Biochemist: Which surface of the target, a DUF1934 family protein from Terrilactibacillus, does this minibinder cover?

Structural biologist: Mostly β-strands and their adjoining loops, with hydrophobic side chains flanked by polar and acidic ones. The structures and binding effects are all computed, not measured, and may be mistaken.

Biochemist: The target's sequence is: MRPIDKLAVNVLLISKAIDETEKVTKTTPKTDNGYFYMKNDALYVKFDEIDEHGTVHTLIKVSNGKALIQRKGHVSMNQPLVKNEEMAGSYSGPYGEMNTSAKTHKIKALWDSHLKQGWIQLNYELHVQGQYVGHFDLTYQISPY

The starting binder's is: MSRRERRRRRLRVFRKVQLKIFSGGGFVSEEEIYEFLREELPGLSEEEIREEFEALLRDMAKR

The predicted pose of the binder on its target:
């Protein structure tokens, strides 16, 4: 197996959720253990999200108008995103498993290999168990350790 | 309050719960869910709130 060159990074996640009444809720979870790498023309960001209930290991993959959000820990989540399409996903937590669906409007990423910094922006509408929940704008800011 | 109105308000709580789950830490405690229910369903007894909580959990269950 060939080692993947991964770079230790700080990851700042800015999560904005907009509900059906247009109320915006901004969340910036505590993160740690960030890594960035590229493989097969895809960008990968891994980091830990830390809260009072434990650690969630998060992976974000971005490639050519597609993205994947994977989270594993005290909750689990798998959400594919394809620009201008609706994609089925899943969530598992303390109350059981739920079916999700994400209709994605934006998948953008920028990596500056010279400055070793960049960002990922994901923008999608979410349905859970068939119910519209809200609109999410997620920004991952990636900077040198 | 009518059954239809109770269901409508429970769906609002469902959306609030999901919004919180997917906006950050990915978790909402039982006590937080009860707080949402009491706020949205004023005047219900604690037994009635528990019934709505159980209904909410059923709505959250994967089919």
């Amino acid at each position: 197996m060939r080692p993947i060159d991964k770079l230790a990074v700080n990851v700042l996640l800015i999560s904005k959720a907009i509900d059906e009444t247009e109320k915006v809720t901004k969340t910036t979870p505590k993160t740690d253990n960030g890594y960035f790498y590229m493989k097969n023309d895809a960008l990968y960001v891994k980091f830990d999200e830390i809260d009072e209930h434990g650690t969630v290991h998060t992976l974000i993959k971005v490639s050519n108008g597609k993205a994947l959000i994977q989270r594993k820990g005290h909750v689990s989540m798998n959400q594919p995103l394809v620009k201008n399409e609706e994609m089925a996903g899943s969530y598992s937590g303390p109350y059981g498993e739920m079916n999700t669906s994400a209709k994605t409007h934006k998948i953008k990423a920028l990596w500056d290999s010279h400055l070793k910094q960049g960002w990922i922006q994901l923008n999608y509408e979410l349905h859970v168990q068939g119910q519209y929940v809200g609109h999410f704008d997620l920004t991952y800011q990636i900077s040198p350790y | 309050m009518s059954r239809r109105e109770r269901r409508r308000r429970r769906l609002r709580v469902f959306r609030k719960v999901q919004l919180k789950i997917f906006s950050g830490g990915g978790f909402v405690s039982e006590e937080e869910i009860y707080e949402f229910l009491r706020e949205e369903l004023p005047g219900l007894s604690e037994e009635e709130i528990r019934e709505e909580f159980e209904a909410l959990l059923r709505d959250m269950a994967k089919r």

Trial 1 uses this binder as the baseline. What does F14Y do?

Structural biologist: It is predicted to bind more weakly. The binder's Phe14, in helix 1, rests against the target's Val128, Gln129 and Gln131. Tyrosine hydrogen-bonds to the Val128 backbone but stays packed only against Gln131, so the new bond apparently cannot repay the lost packing.

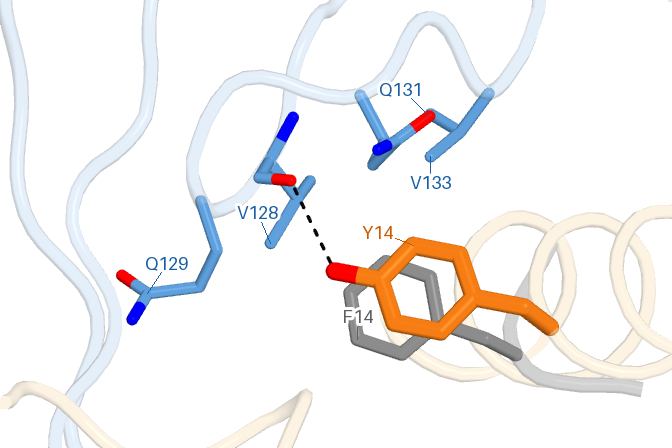
F14Y beside the target's Val128, Gln129 and Gln131, with the old side chain gray, the new one orange and target residues blue. Only one of the repeated predictions is pictured each time, with dashes for its possible hydrogen bonds; some don't hold up in repeat predictions, and the text doesn't count them.

Biochemist: What about F14Y+L19M+M60I in trial 2?

Structural biologist: Predicted affinity decreases sharply. Tyr14 only grazes the target, while Met19 in helix 1 and Ile60 in helix 3 keep their predecessors' partners. The drop exceeds that of F14Y alone, but the contacts don't show how the other replacements contribute.

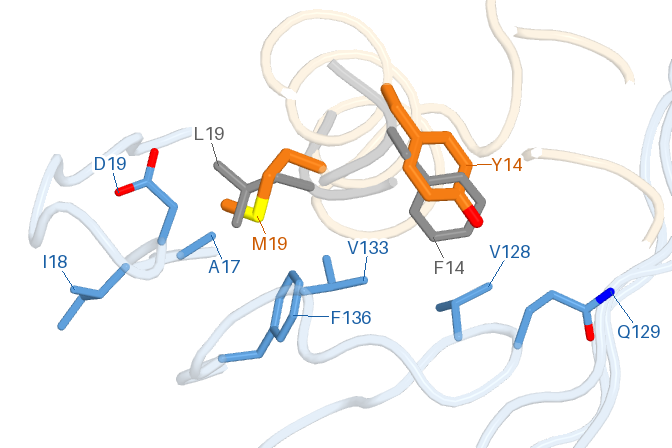
L19M and F14Y near the target's Asp19, Val128, Val133 and Phe136.

Biochemist: And trial 3, Q18E+F27L+K62R?

Structural biologist: It is expected to be a much weaker binder, and no reliable placement emerges. In the baseline, the binder's Gln18 lies against the target's Met98, Val128 and Val133, loop residue Phe27 against His53 and Pro94, and Lys62 forms a salt bridge with Glu97. No single replacement can be blamed.

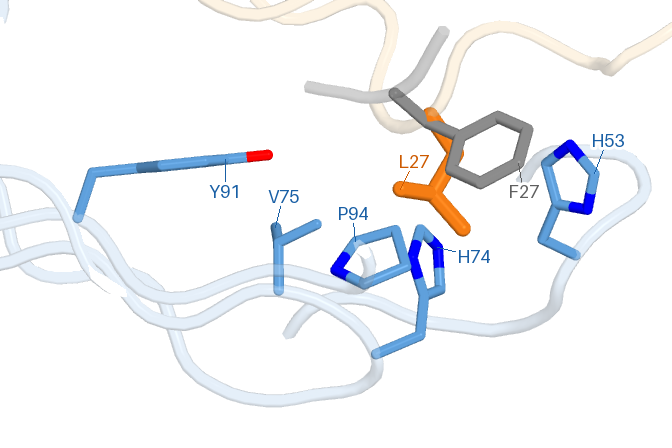
F27L near the target's His53 and Pro94.

Biochemist: Trial 4 is K62V, near the binder's C-terminus.

Structural biologist: Predicted affinity is essentially unchanged. Valine gives up the salt bridge but keeps the backbone hydrogen bond with the target's Glu97, and touches Met98 instead of Asn99. The positive charge seems dispensable.

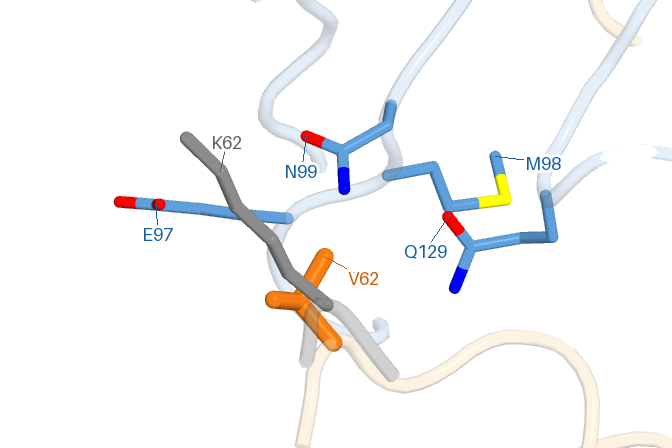
K62V beside the target's Glu97, Met98 and Asn99.

Biochemist: How does Q18K fare in trial 5?

Structural biologist: It is predicted to destabilize the complex greatly. Lysine, in helix 1, hydrogen-bonds to the target's Gln131 and the Val128 backbone, but loses Met98, and the binder's Phe14 comes away from Val128 and Gln131. A long, charged side chain may crowd this largely hydrophobic patch.

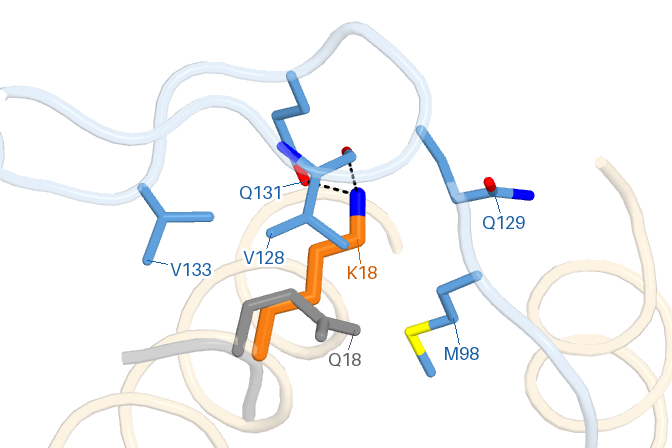
Q18K among the target's Met98, Val128, Gln131 and Val133.

Biochemist: And R15L in trial 6?

Structural biologist: That is predicted to bind more weakly. The binder's Arg15, in helix 1, lies against the target's Glu20, whereas leucine turns to Val133. Despite new polar contacts elsewhere, the binder's Phe14, Leu19 and Phe22 each lose some packing. Arginine probably suits the acidic neighbor better.

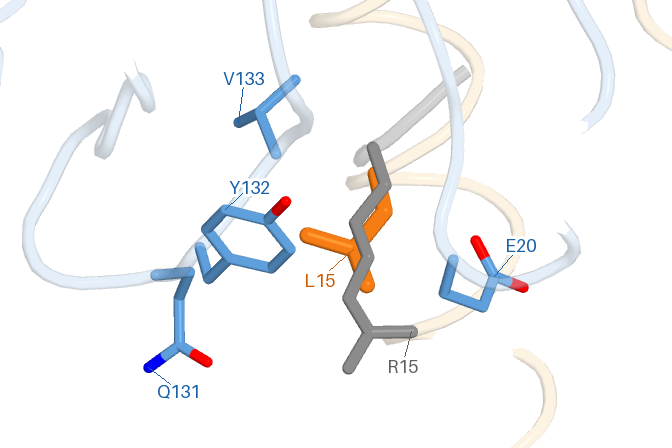
R15L near the target's Glu20 and Val133.

Biochemist: Trial 7 combines F14W+F22L+G26W.

Structural biologist: Predicted affinity decreases steeply, with no dependable model of the complex. In the baseline, Phe22 of helix 1 fills a pocket lined by the target's Met77, Tyr91, Thr100, Leu126, Val128 and Phe136, and loop residue Gly26 bonds to Tyr91 through its backbone. Shrinking the first or adding bulk at 14 or 26 could each spoil the fit.

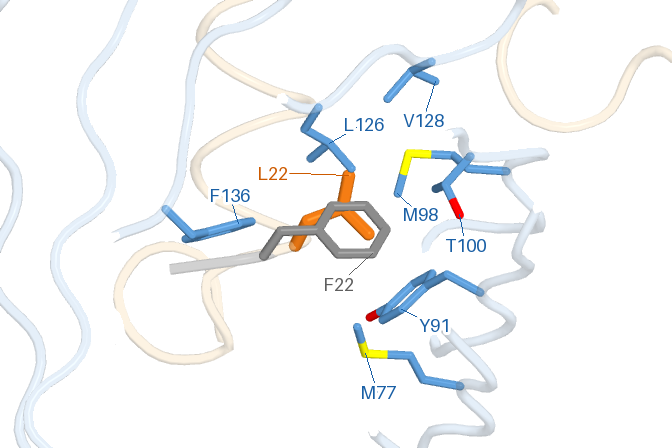
F22L amid the target's Met77, Tyr91, Leu126 and Phe136.

Biochemist: What happens with F14R in trial 8?

Structural biologist: It is expected to be a far weaker binder. Arginine only brushes the target's Gln131, leaving Val128 and Gln129 behind, and contacts loosen further along helix 1. Together with tyrosine's result, this suggests that the site prefers a nonpolar ring.

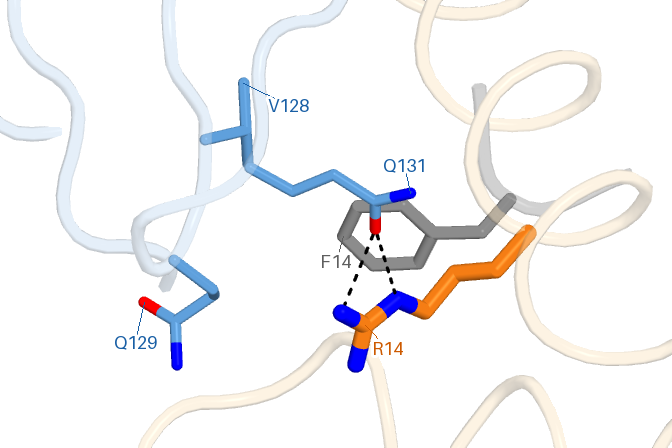
F14R near the target's Val128, Gln129 and Gln131.

Biochemist: And Q18G+G25R+K62V in trial 9?

Structural biologist: It is predicted to bind about as tightly as the baseline. Gly18 gives up glutamine's packing, loop residue Arg25 merely skims the target's Thr27, Asp51 and Arg71, and Val62 keeps the backbone bond to Glu97. Gln18's contacts look expendable, though the replacements could offset one another.

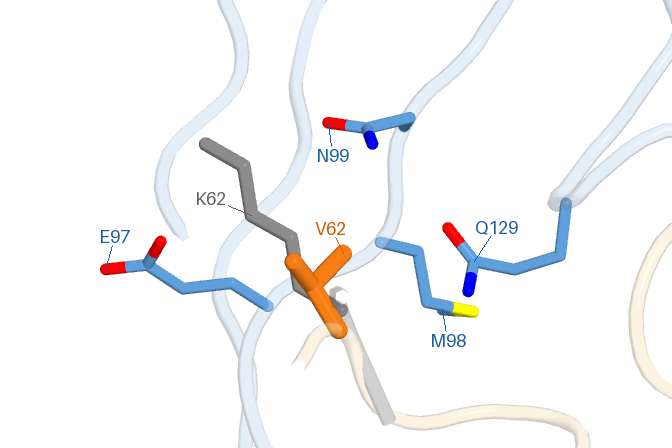
K62V alongside the target's Glu97 and Met98.

Biochemist: Trial 10 tests E5R+E30L+M60I.

Structural biologist: Predicted affinity decreases. The binder's position 5 makes no lasting contact either way. Leu30, in helix 2, still touches the target's Tyr95 but lacks the backbone hydrogen bond Glu30 makes there, and the binder's Leu57 loses Tyr95 too. Ile60 keeps methionine's partners and adds a backbone bond to Gln129. A looser hold on Tyr95 may be the cost.

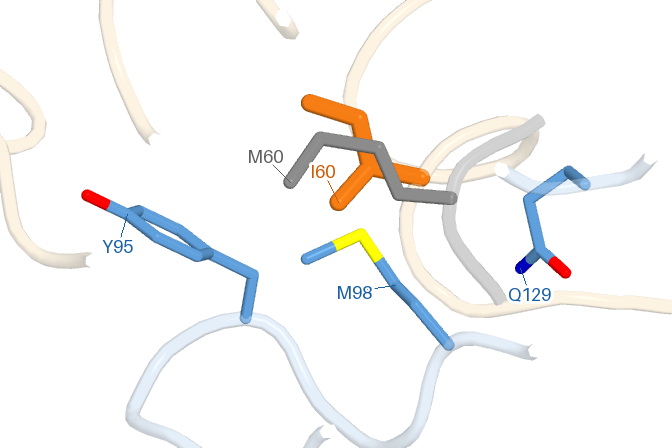
M60I near the target's Tyr95, Met98 and Gln129.

Biochemist: What of F22L+E30P+K62E in trial 11?

Structural biologist: It is predicted to destabilize the complex severely. The binder shifts, and Leu22 misses the target's Met77, Val128 and Phe136. Pro30 loses the bond to Tyr95, while Glu62 disengages, perhaps repelled by the target's Glu97. Any of these could contribute.

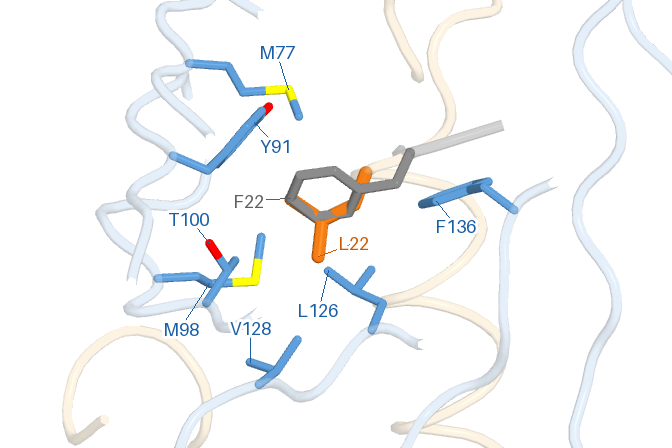
F22L surrounded by the target's Met77, Tyr91, Val128 and Phe136.

Biochemist: Trial 12 is S23V.

Structural biologist: It is predicted to bind more tightly. The binder's Ser23, at the end of helix 1, offers just a backbone hydrogen bond to the target's Ser15. Valine keeps that, adds one to Thr27, and nestles against the target's Ser15, Lys16, Ala17, Thr25 and Thr27. Its methyl groups probably cover strand surface that serine leaves bare. This becomes the baseline.

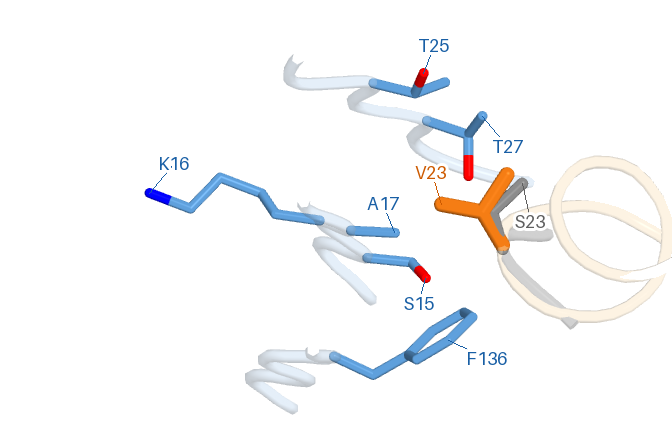
S23V against the target's Ser15, Lys16, Ala17, Thr25 and Thr27.

Biochemist: How does Q18G+S29P+A61L compare with that in trial 13?

Structural biologist: Predicted affinity increases. Leu61, just past helix 3, trades alanine's backbone bond to the target's Gln129 for packing against Tyr95 and Gly96. Gly18 sheds glutamine's contacts, and Pro29 hardly reaches the target, though it might stiffen its loop. Leucine's packing is a plausible cause, but nothing isolates it. All three join Val23 in the baseline.

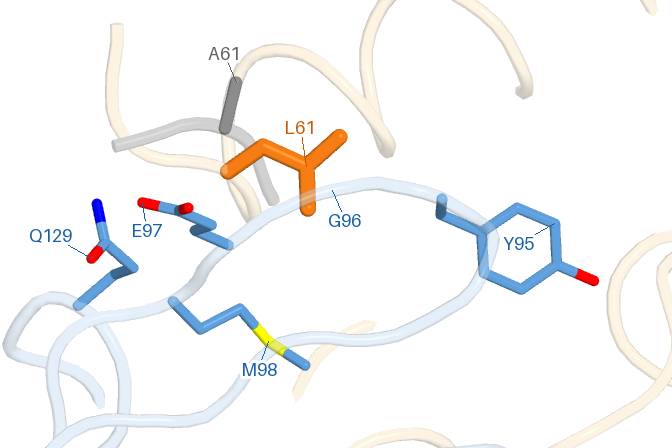
A61L beside the target's Tyr95, Gly96 and Gln129.

Biochemist: And F14Y+F22V+K62Q in trial 14?

Structural biologist: It is expected to be a much weaker binder, and its position on the target is uncertain. Valine is probably too small for Phe22's pocket, but F14Y already lowers predicted affinity alone, and Gln62 cannot form a salt bridge, so the cause is unresolved.

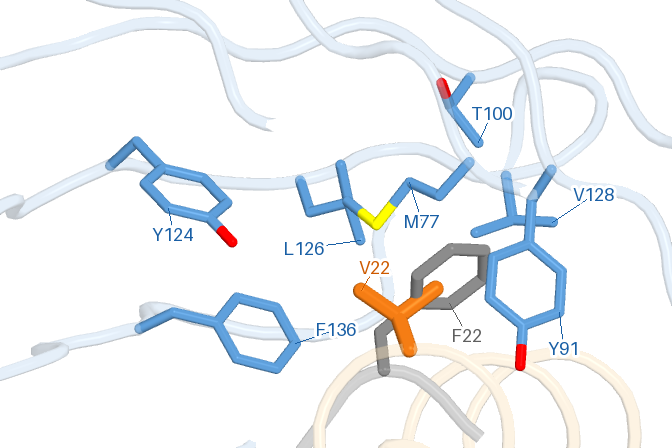
F22V in the pocket of the target's Met77, Tyr91, Leu126 and Phe136.

Biochemist: What does L11N do in trial 15?

Structural biologist: Predicted affinity stays about level. The binder's Leu11, in helix 1, scarcely reaches the target's Gln131, while asparagine contacts it and forms a hydrogen bond. At the rim, that bond may simply replace one to water. The baseline keeps leucine.

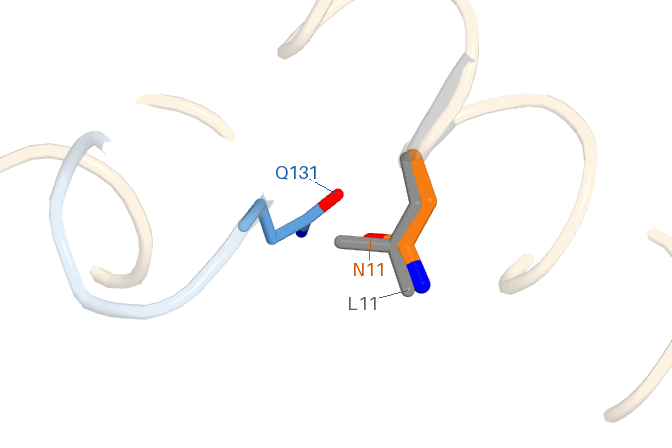
L11N next to the target's Gln131.

Biochemist: Trial 16 is M60V.

Structural biologist: It is predicted to bind far more weakly, with no trustworthy arrangement of the complex. The baseline's Met60 leans on the target's Met98. Valine is shorter and less comfortable in a helix, so it may lose that reach or unsettle helix 3.

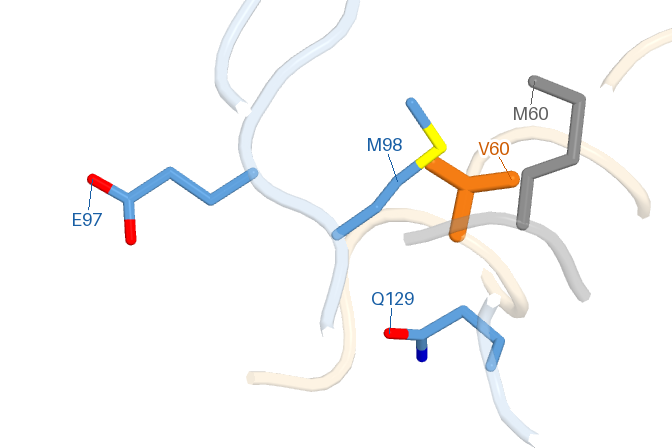
M60V near the target's Glu97, Met98 and Gln129.

Biochemist: And L57K in trial 17?

Structural biologist: That is predicted to destabilize the complex. The binder's Leu57, in helix 3, sits against the target's Tyr95, but lysine has no lasting partner on the target. Its charge likely favors water over the aromatic ring.

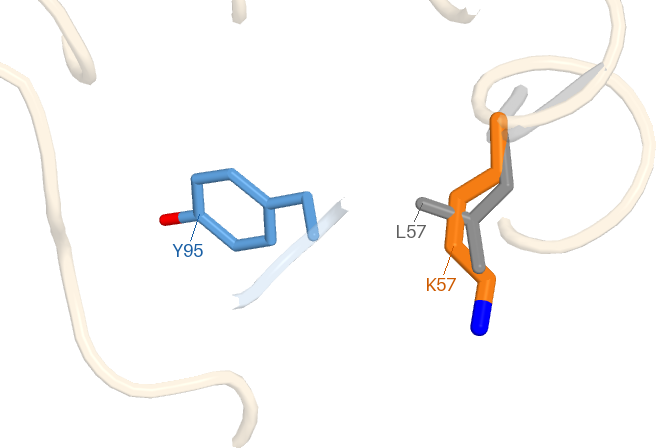
L57K beside the target's Tyr95.

Biochemist: What about F22L alone, in trial 18?

Structural biologist: Predicted affinity decreases sharply. Leucine retains the target's Tyr91 and Leu126 but loses Met77, Thr100, Val128 and Phe136. This replacement is damaging by itself, presumably because hydrophobicity is not enough without the broad ring to fill the pocket.

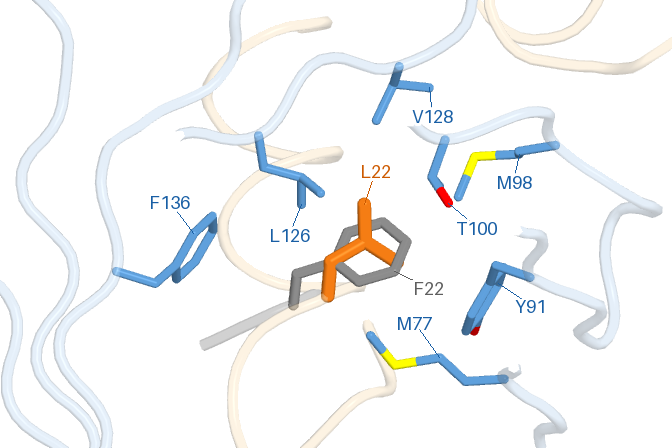
F22L among the target's Met77, Tyr91, Thr100, Leu126, Val128 and Phe136.

Biochemist: Trial 19 combines F22Y+V28W+L61M.

Structural biologist: It is expected to be a far weaker binder. Tyr22 hydrogen-bonds to the target's Tyr124 and Tyr91 and touches Met98, but loses Thr100 and Val128. Loop residue Trp28 keeps the backbone bond to Tyr95, and Met61 adds Met98 to leucine's partners. The binder's Arg15 loses its bonds to Glu20 and Gln131. Burying a hydroxyl may be costly, though it isn't tested alone.

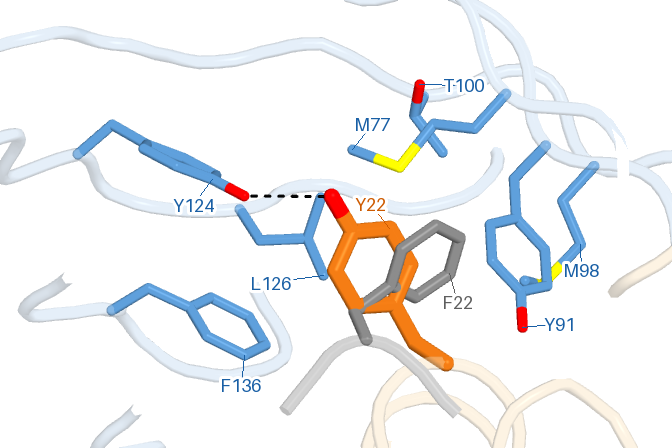
F22Y near the target's Tyr91, Met98, Thr100 and Tyr124.

Biochemist: Which design is best overall?

Structural biologist: The one from trial 13, carrying Q18G+S23V+S29P+A61L. It is predicted to bind much more tightly than the starting binder, with a confidently modelled interface.

Its sequence is: MSRRERRRRRLRVFRKVGLKIFVGGGFVPEEEIYEFLREELPGLSEEEIREEFEALLRDMLKR

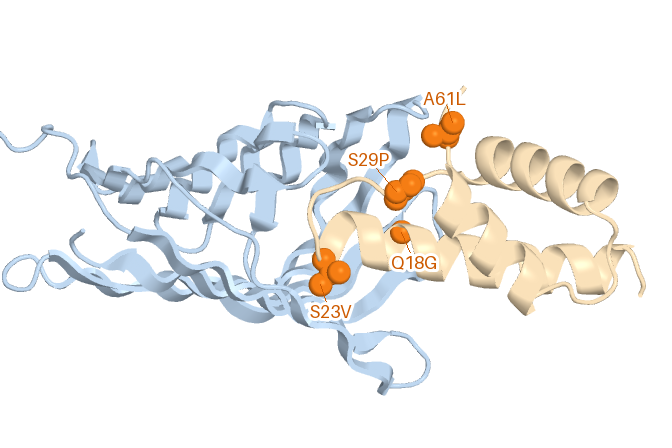
The whole final complex, with the target pale blue, the binder pale orange and side chains that differ from the start as orange spheres.

Biochemist: So what does this target want from a binder?

Structural biologist: The predictions favor nonpolar side chains of a particular shape. On helix 1, that means Phe22 in the hydrophobic pocket, Phe14 against the target's Val128, Gln129 and Gln131, and Val23 on the strand around the target's Ala17. The binder's Arg15 supplies a charge to match Glu20.

They also favor enclosing the target's Tyr95 with the binder's Phe27, Ile33, Leu57 and Leu61, while Met60 reaches Met98. Backbone hydrogen bonds from binder positions 25, 26, 28, 30 and 62 secure the target's Arg71, Tyr91, Tyr95 and Glu97. Binder positions 11 and 62 tolerate some change, and 18 accepts glycine in the combinations tried.

The predictions argue against smaller side chains at 22 or 60, polar groups at 14, lysine at 18 or 57, and leucine at 15. Above all, they favor keeping close hydrophobic packing over trading it for an extra hydrogen bond.